# Side-chain replacements in a nanobody against a bacterial DUF2442 protein

The target is a DUF2442 domain-containing protein from bacteria.

Target sequence: MNHPIYQVRAVEIVEPYTLRVRFTDNTEQVVYLKPVLAGELYGPLLDLKLFNQVAVDSEIRTVVWPNGADFDPATLHDWPQHKDAFAARAREWERISA

Starting nanobody, numbered sequentially rather than by an antibody scheme: DVQLVESGGGLVQPGGSLRLSCAASGFTFSIYSMGWFRQAPGKEREFIGAIHRKRDIEYYAVSEKGRFTISRDNSKNTLYLQMNSLRPEDTAVYYCAAGLGLLELLLGLIVNAYWGQGTLVTVSS

Here is the predicted structure of the unmutated complex.
């Protein structure tokens, strides 16, 4: 298996729907997540009251929300490479699920 | 060494049922969300459903709702797919996948997931 494994050390909200994610390898990434917040689990995060409760789960070492939503650390680490594809698939998934 | 091994595939008549299993090893099963996908010859890989790492929360493709049930047993490191009311269109190789993020499985963006080798399901009279 040849995909990267990253671990999140810290998360900070820097703008609405926008996280600064710091990793244990001393890198960081700023991710704007609104375009991917769709469906039964991730759609509720459009409410900033819920979005702003994001935390790092020490067991899985990534960001989680109280309702169980999460992200793969590698996806966050390389967010610029993934954001457009994820946004497109979220729009498609929301259309199919409607 | 990470391994996902699907089993339970085979030949079944239309209207029949099958239960697939996916045995996992080489990683901490309880922290991974799990999904089922399938690929028919000449078609793109298709999402069937996913189950959350620590919650009894399942998500299914709209087209498969009501016929398929995903479950997991963390004590046995095993993911299951119960398929009922099978149709010839369900003929495909069925794959399990494991990911640290549920969204990636739900959207079918699988670059950061572990995959099994697949088990063939043939629905034919």
């Amino acid at each position: 298996m040849n995909h990267p494994i990253y671990q999140v050390r810290a998360v900070e909200i820097v703008e609405p729907y926008t996280l600064r994610v710091r990793f244990t390898d001393n890198t960081e990434q700023v991710v704007y997540l609104k375009p991917v917040l769709a469906g039964e689990l991730y759609g509720p995060l459009l409410d900033l009251k819920l979005f702003n409760q994001v935390a790092v789960d020490s067991e899985i070492r990534t960001v989680v929300w109280p309702n169980g939503a999460d992200f793969d650390p590698a996806t966050l680490h390389d967010w610029p490479q993934h954001k457009d594809a994820f946004a497109a698939r979220a729009r498609e998934w929301e259309r199919i699920s409607a | 060494d990470v391994q996902l091994v699907e089993s339970g595939g085979g030949l079944v008549q239309p209207g029949g049922s099958l239960r697939l299993s996916c045995a996992a090893s080489g990683f901490t099963f309880s922290i991974y969300s799990m999904g089922w996908f399938r690929q028919a010859p000449g078609k793109e890989r298709e999402f069937i459903g996913a189950i959350h790492r620590k919650r009894d929360i399942e998500y299914y493709a709209v087209s498969e709702k009501g016929r398929f049930t995903i479950s997991r047993d963390n004590s046995k490191n095993t993911l299951y797919l119960q398929m009922n009311s099978l149709r010839p269109e369900d003929t495909a190789v069925y794959y399990c996948a494991a990911g640290l993020g549920l969204l990636e499985l739900l959207l079918g963006l699988i670059v950061n997931a572990y995959w099994g080798q697949g088990t063939l399901v043939t629905v034919s009279s």

Every structure and effect described here rests on computational prediction, not measurement.

## 1. R53K, G108Y and Y114A

The variant carrying R53K, G108Y and Y114A scores below the starting design, which remains the incumbent, the best design so far. In the binder's CDR2, Arg53 rests against target Ile60 and forms a salt bridge with target Asp70. Lysine keeps the packing but loses the bridge, despite its equal charge. In CDR3, Tyr108 only grazes target Arg89, as glycine does, and Ala114 gives up target His3. The lost bridge is a plausible cost, but no replacement is isolated.

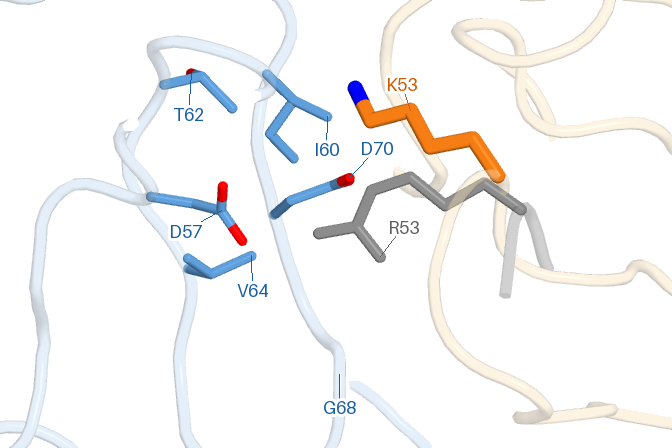
R53K near target Ile60 and Asp70, with the old side chain gray, the new one orange and target residues blue. In every panel, a dashed line is a polar contact in that particular model; the discussion ignores those that don't recur across predictions.

## 2. R53A and R55I

Predicted affinity decreases with R53A and R55I, and both are dropped. Binder Ala53 reaches neither Ile60 nor Asp70 of the target, while Ile55 lacks arginine's hydrogen bond to the target's Pro66 backbone. Binder His52 gains a hydrogen bond to Asp70, apparently too little to replace two long, polar side chains.

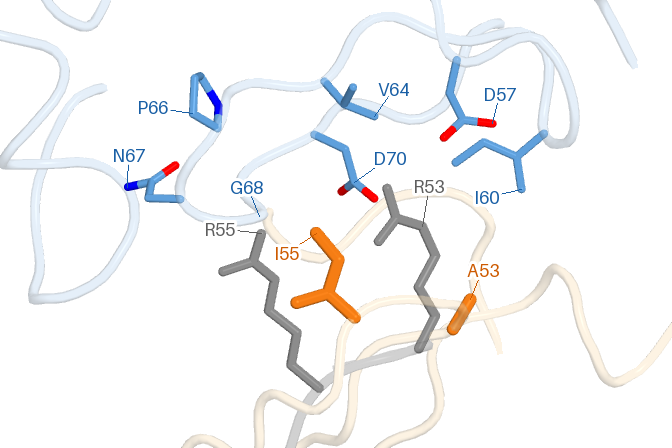
R53A and R55I with target Ile60, Pro66, Asn67, Gly68 and Asp70.

## 3. V111P

V111P scores level with the incumbent and is not adopted. In CDR3, Val111 only brushes target His82, whereas the proline ring packs against it. Binder Asn112 meanwhile loses its hydrogen bond to target Thr75, so gain and loss may cancel.

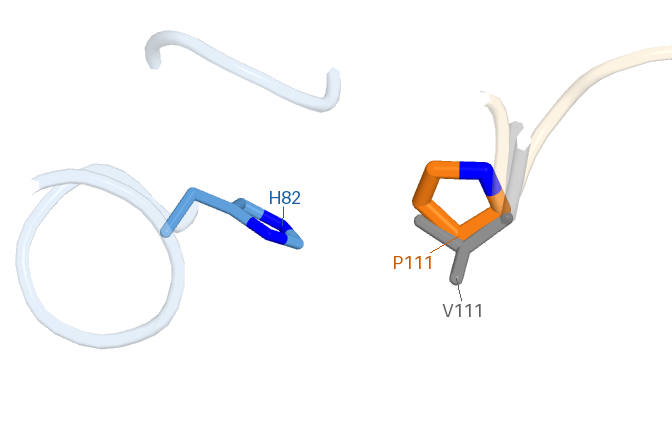
V111P beside target His82.

## 4. K54N

The predicted effect of K54N is neutral, so lysine stays. Binder Lys54 forms a salt bridge with target Glu59, while the shorter, uncharged asparagine finds no lasting partner. The bond from binder Asn112 to target Thr75 also disappears. Neither interaction seems essential.

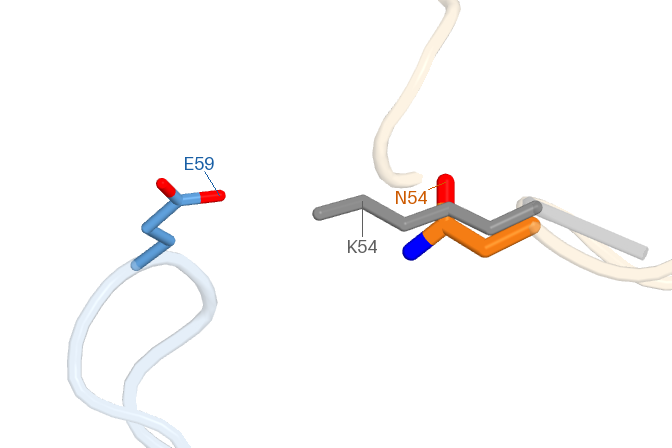
K54N beside target Glu59.

## 5. K54Y, Y59I and V111I

Together, K54Y, Y59I and V111I leave predicted affinity about unchanged, and the incumbent stands. Binder Tyr54 trades the salt bridge for a hydrogen bond to target Asp57 and contact with target Ile60. Binder position 59 shifts from target Leu41 to Glu40, and Ile111 reaches target His82. This looks like an exchange of interactions of similar worth.

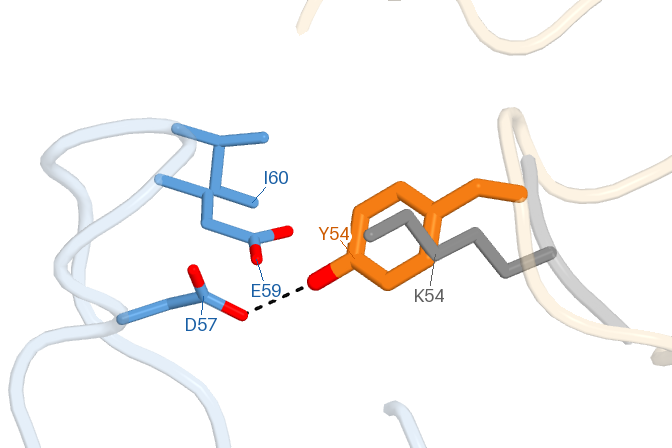
K54Y with target Asp57, Glu59 and Ile60.

## 6. S30D and L107I

The pair S30D and L107I is expected to reduce affinity and is discarded. CDR1 position 30 has no persistent target contact in either form. In CDR3, Ile107 still lies against target Arg89 and Trp93 but touches Phe86 instead of Ala90. Binder Leu100 and Leu109 lose target Pro73 and Arg89, respectively. Isoleucine's branching near the backbone may unsettle the loop, although adding negative charge against an acidic target could also matter.

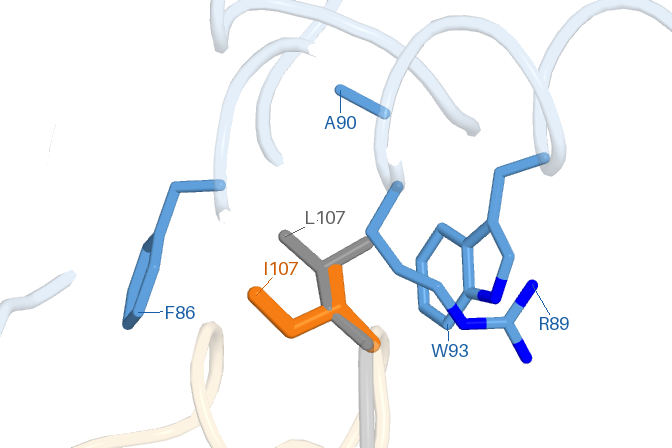
L107I with target Phe86, Arg89, Ala90 and Trp93.

## 7. I31L

With I31L, the variant scores on a par with the incumbent and is set aside. In CDR1, leucine preserves isoleucine's contact with target Ile60 and adds Glu59, while binder Asn112 loses target Ala74. Either hydrophobic isomer appears adequate here.

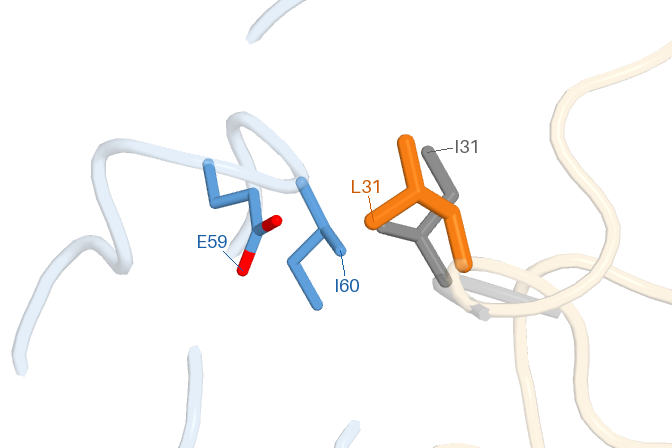
I31L beside target Glu59 and Ile60.

## 8. R53Y, L102W and N112Q

A variant combining R53Y, L102W and N112Q is expected to be a weaker binder and is not kept. Binder Tyr53 retains target Ile60 but cannot form the salt bridge to Asp70. Binder Trp102 adds target Tyr42 to the existing Leu41 contact. Binder Gln112, one methylene longer than asparagine, loses the hydrogen bond to target Thr75 and most contact with Ala74. The polar losses may outweigh the extra aromatic packing.

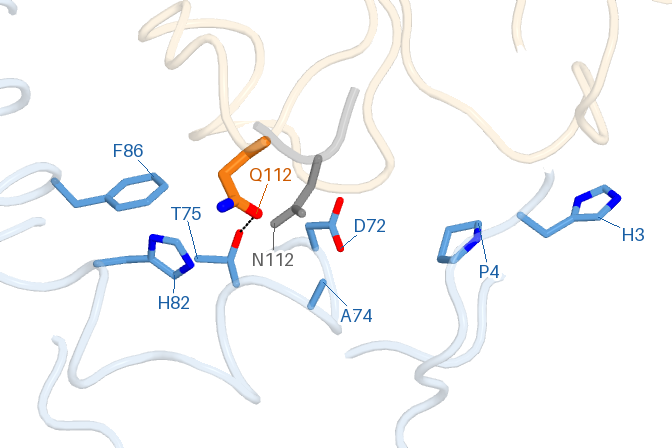
N112Q with target Asp72, Ala74 and Thr75.

## 9. L102F

Predicted affinity increases with L102F, and this variant becomes the incumbent. Like leucine, Phe102 in CDR3 lies against target Leu41 and makes a backbone hydrogen bond to target Asp70. Elsewhere, binder Tyr59 gains target Trp93. The broader ring may cover Leu41 more fully, though its unchanged partners do not establish the reason.

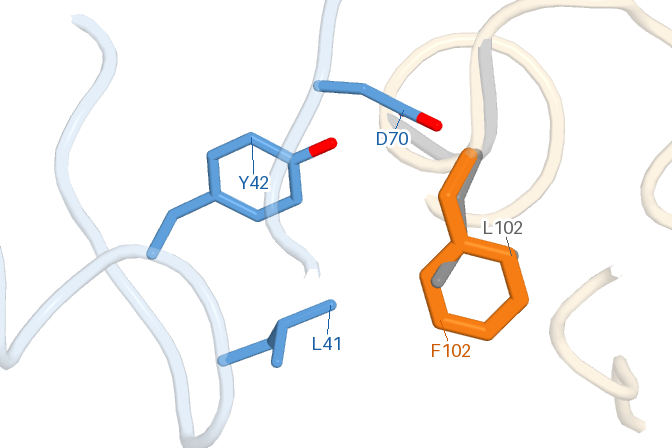
L102F with target Leu41, Tyr42 and Asp70.

## 10. L107F and V111P

Adding L107F and V111P has a positive predicted effect, and both join Phe102 in the incumbent. Binder Phe107 keeps leucine's contacts with target Phe86, Arg89 and Trp93 and adds Ala90. Binder Pro111 settles against target His82, whereas valine only skims target His3. Fuller coverage of this helical surface may explain the gain. V111P alone is neutral in the starting design, but the background now differs, so neither replacement earns sole credit.

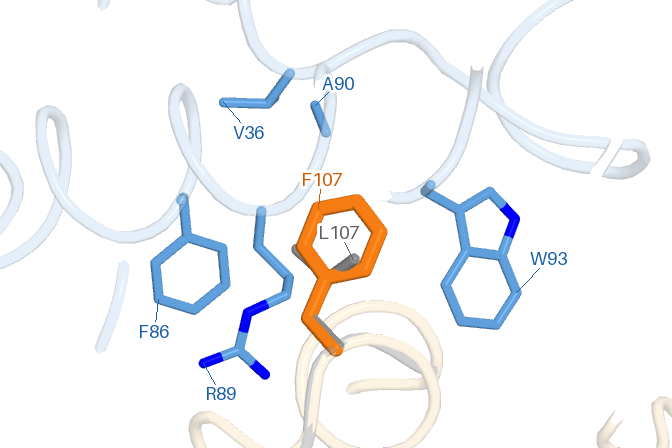
L107F with target Phe86, Arg89, Ala90 and Trp93.

## 11. L103F

L103F scores below this incumbent, so leucine stays. At this CDR3 position, both side chains sit among target Val36, Tyr42, Phe71 and Phe86, with a backbone hydrogen bond to Tyr42. The differences lie nearby: binder Leu106 moves from target Trp93 to Leu41 and Tyr42, and binder His52 loses its packing against target Gly68. In this version of the loop, the larger ring may fit only by displacing its neighbours.

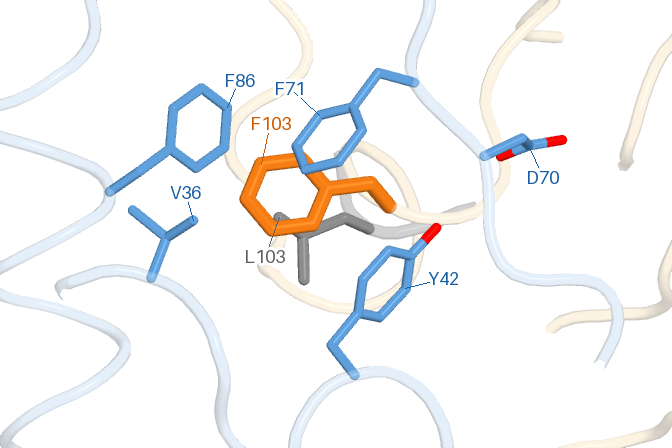
L103F among target Val36, Tyr42, Phe71 and Phe86.

## 12. I31L and L103F

The predicted effect of I31L with L103F is negative, and the incumbent holds. Both binder positions keep their target partners. Binder Leu106 again acquires target Tyr42, and His52 again loses its packing against target Gly68. The resemblance to variant 11 suggests that Phe103 is responsible and that Leu31 does not compensate.

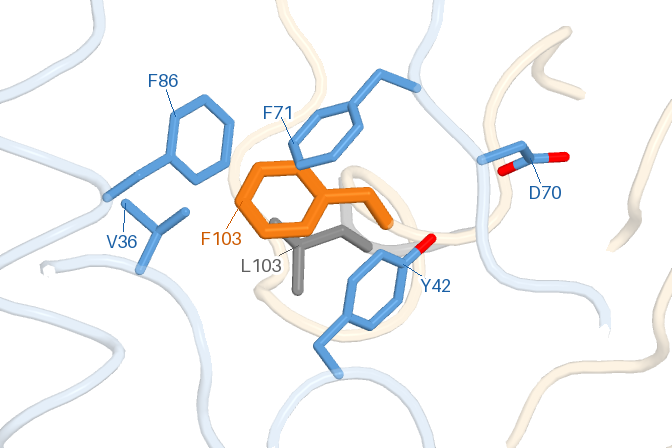
L103F with target Val36, Tyr42, Asp70, Phe71 and Phe86.

## 13. I31L

On its own, I31L makes no appreciable difference to predicted affinity, and Ile31 is retained. Either binder side chain touches target Glu59 and Ile60. A neutral result in two backgrounds supports attributing the decrease in variant 12 to L103F.

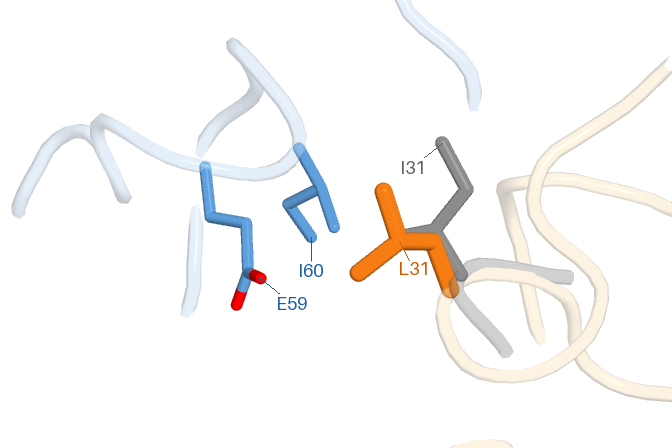
I31L next to target Glu59 and Ile60.

## 14. G101K

G101K scores far below the incumbent and is rejected. In CDR3, Gly101 lies just within reach of target Asp70, Phe71 and Asp72. With lysine, the binder cannot be placed reliably, so there are no new contacts to interpret. A positive charge might seem suited to two aspartates, but the position probably needs glycine's small size or backbone freedom.

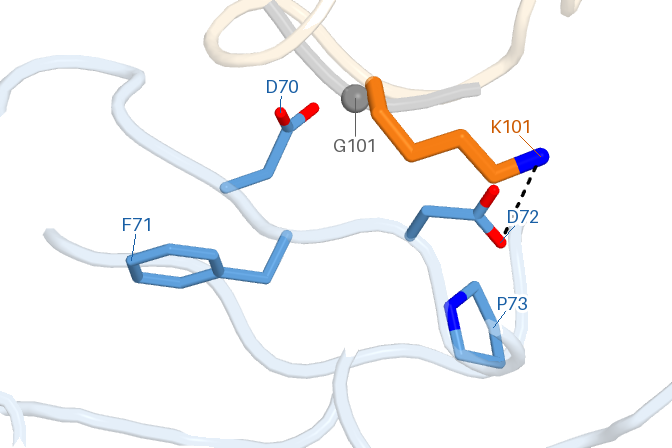
G101K with target Asp70, Phe71, Asp72 and Pro73.

## 15. G99S, F107L and I110L

G99S, F107L and I110L together are expected to enhance affinity, and all three enter the incumbent. In CDR3, Ser99 makes marginal contact with target Asp72, where glycine has none, and position 110 remains without a stable partner. The restored Leu107 keeps all of phenylalanine's contacts, and binder Leu106 gains target Tyr42. These small differences do not explain the improvement, but position 107 evidently need not be aromatic.

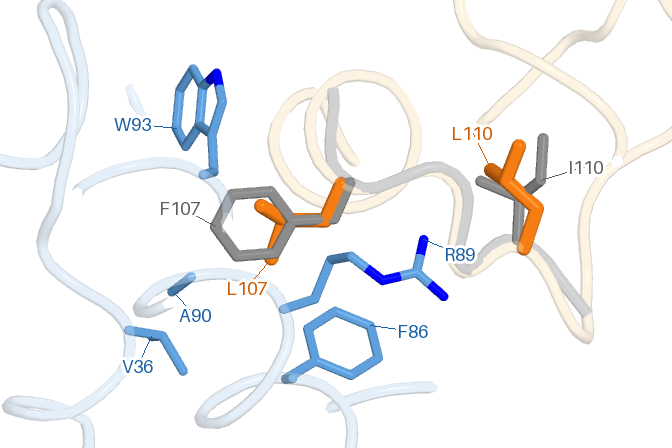
F107L and I110L with target Phe86, Arg89, Ala90 and Trp93.

## 16. F102I

The F102I variant is expected to bind about as well as the incumbent, which keeps Phe102. Binder Ile102 maintains contact with target Leu41 and the backbone bond to Asp70, and adds Tyr42. Binder Leu106 loses that tyrosine but gains a backbone hydrogen bond to target Trp93. In this background, a branched hydrophobic side chain seems able to do the ring's job.

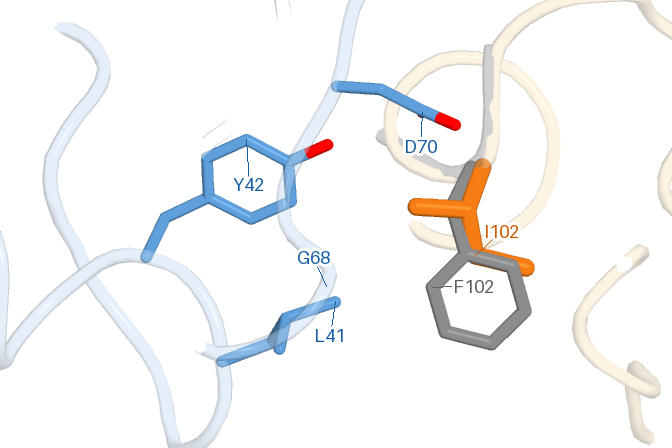
F102I with target Leu41, Tyr42 and Asp70.

## 17. R53V, I57L and A113Y

With R53V, I57L and A113Y, predicted affinity decreases, and none is carried forward. Binder Val53 scarcely reaches target Ile60 and Asp70, and the salt bridge is gone. Binder position 57 stays peripheral. Binder Tyr113 gains packing against target His3, but its neighbours Pro111 and Asn112 lose target His82 and Ala74. Loss of Arg53 is shared with variants 1, 2 and 8, making it a likely but unisolated cause.

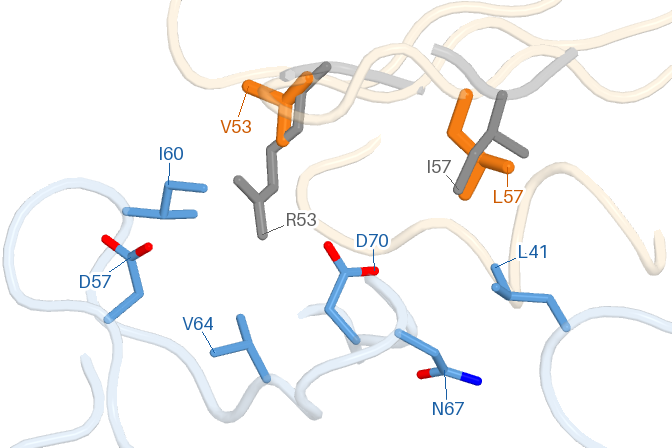
R53V and I57L with target Leu41, Ile60, Asn67 and Asp70.

## 18. L103F

Made in the present incumbent, L103F has a positive predicted effect and is kept. Binder Phe103 has the same partners as leucine: target Val36, Tyr42, Phe71 and Phe86. Elsewhere, binder Phe47 gains target Ile96, and binder Tyr59 gains Ile96 and Ser97. Binder His52 and Leu106 lose packing against target Gly68 and Tyr42, respectively.

This background differs from that of variant 11 only at binder positions 99, 107 and 110. Because residues 103 and 107 both touch target Phe86, one inference is that two phenylalanines crowd each other, whereas Leu107 leaves room.

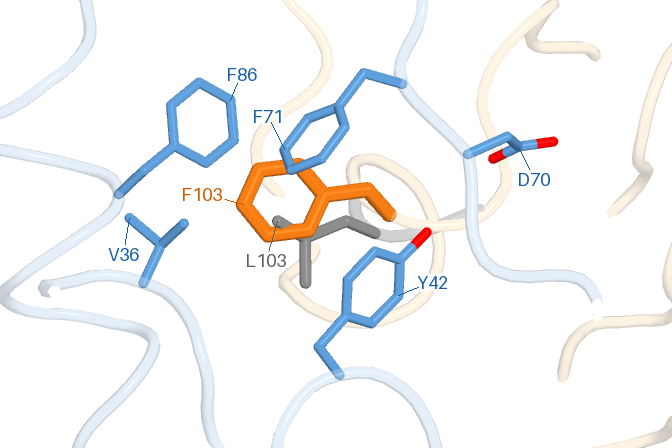
L103F surrounded by target Val36, Tyr42, Phe71 and Phe86.

## The resulting design

Variant 18 is the best overall and scores far above the starting design. It carries G99S, L102F, L103F, I110L and V111P, all in CDR3.

Final sequence: DVQLVESGGGLVQPGGSLRLSCAASGFTFSIYSMGWFRQAPGKEREFIGAIHRKRDIEYYAVSEKGRFTISRDNSKNTLYLQMNSLRPEDTAVYYCAASLGFFELLLGLLPNAYWGQGTLVTVSS

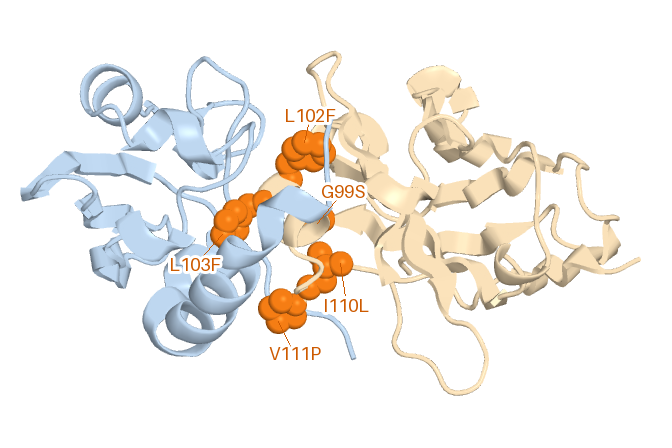
The whole final complex, with the target pale blue, the binder pale orange and side chains that differ from the start as orange spheres.

## What this target wants from a binder

The predictions favor a largely hydrophobic CDR3. Binder position 102 covers target Leu41, with phenylalanine preferred to leucine and isoleucine comparable to phenylalanine where tested. Position 103 occupies the site formed by target Val36, Tyr42, Phe71 and Phe86, and phenylalanine is favored there in the loop containing Ser99, Leu107 and Leu110. Binder Leu106, Leu107, Leu109 and Pro111 line the target surface from His82 to Ile96.

In CDR2, the predictions favor arginine at 53, which both packs against target Ile60 and pairs with Asp70. Binder His52 and Arg55 hydrogen-bond to the target backbone, while positions 31 and 54 tolerate the alternatives tried. Binder Leu100 and Glu104 contact target Asp72, and framework residues Tyr60, Val62 and Lys65 bond to the target's C-terminal end, though no variant tests their importance.

The predictions argue most strongly against lysine in place of binder Gly101. They also disfavor combinations that remove Arg53, and phenylalanine at both 103 and 107, so added bulk is best judged together with the rest of the loop.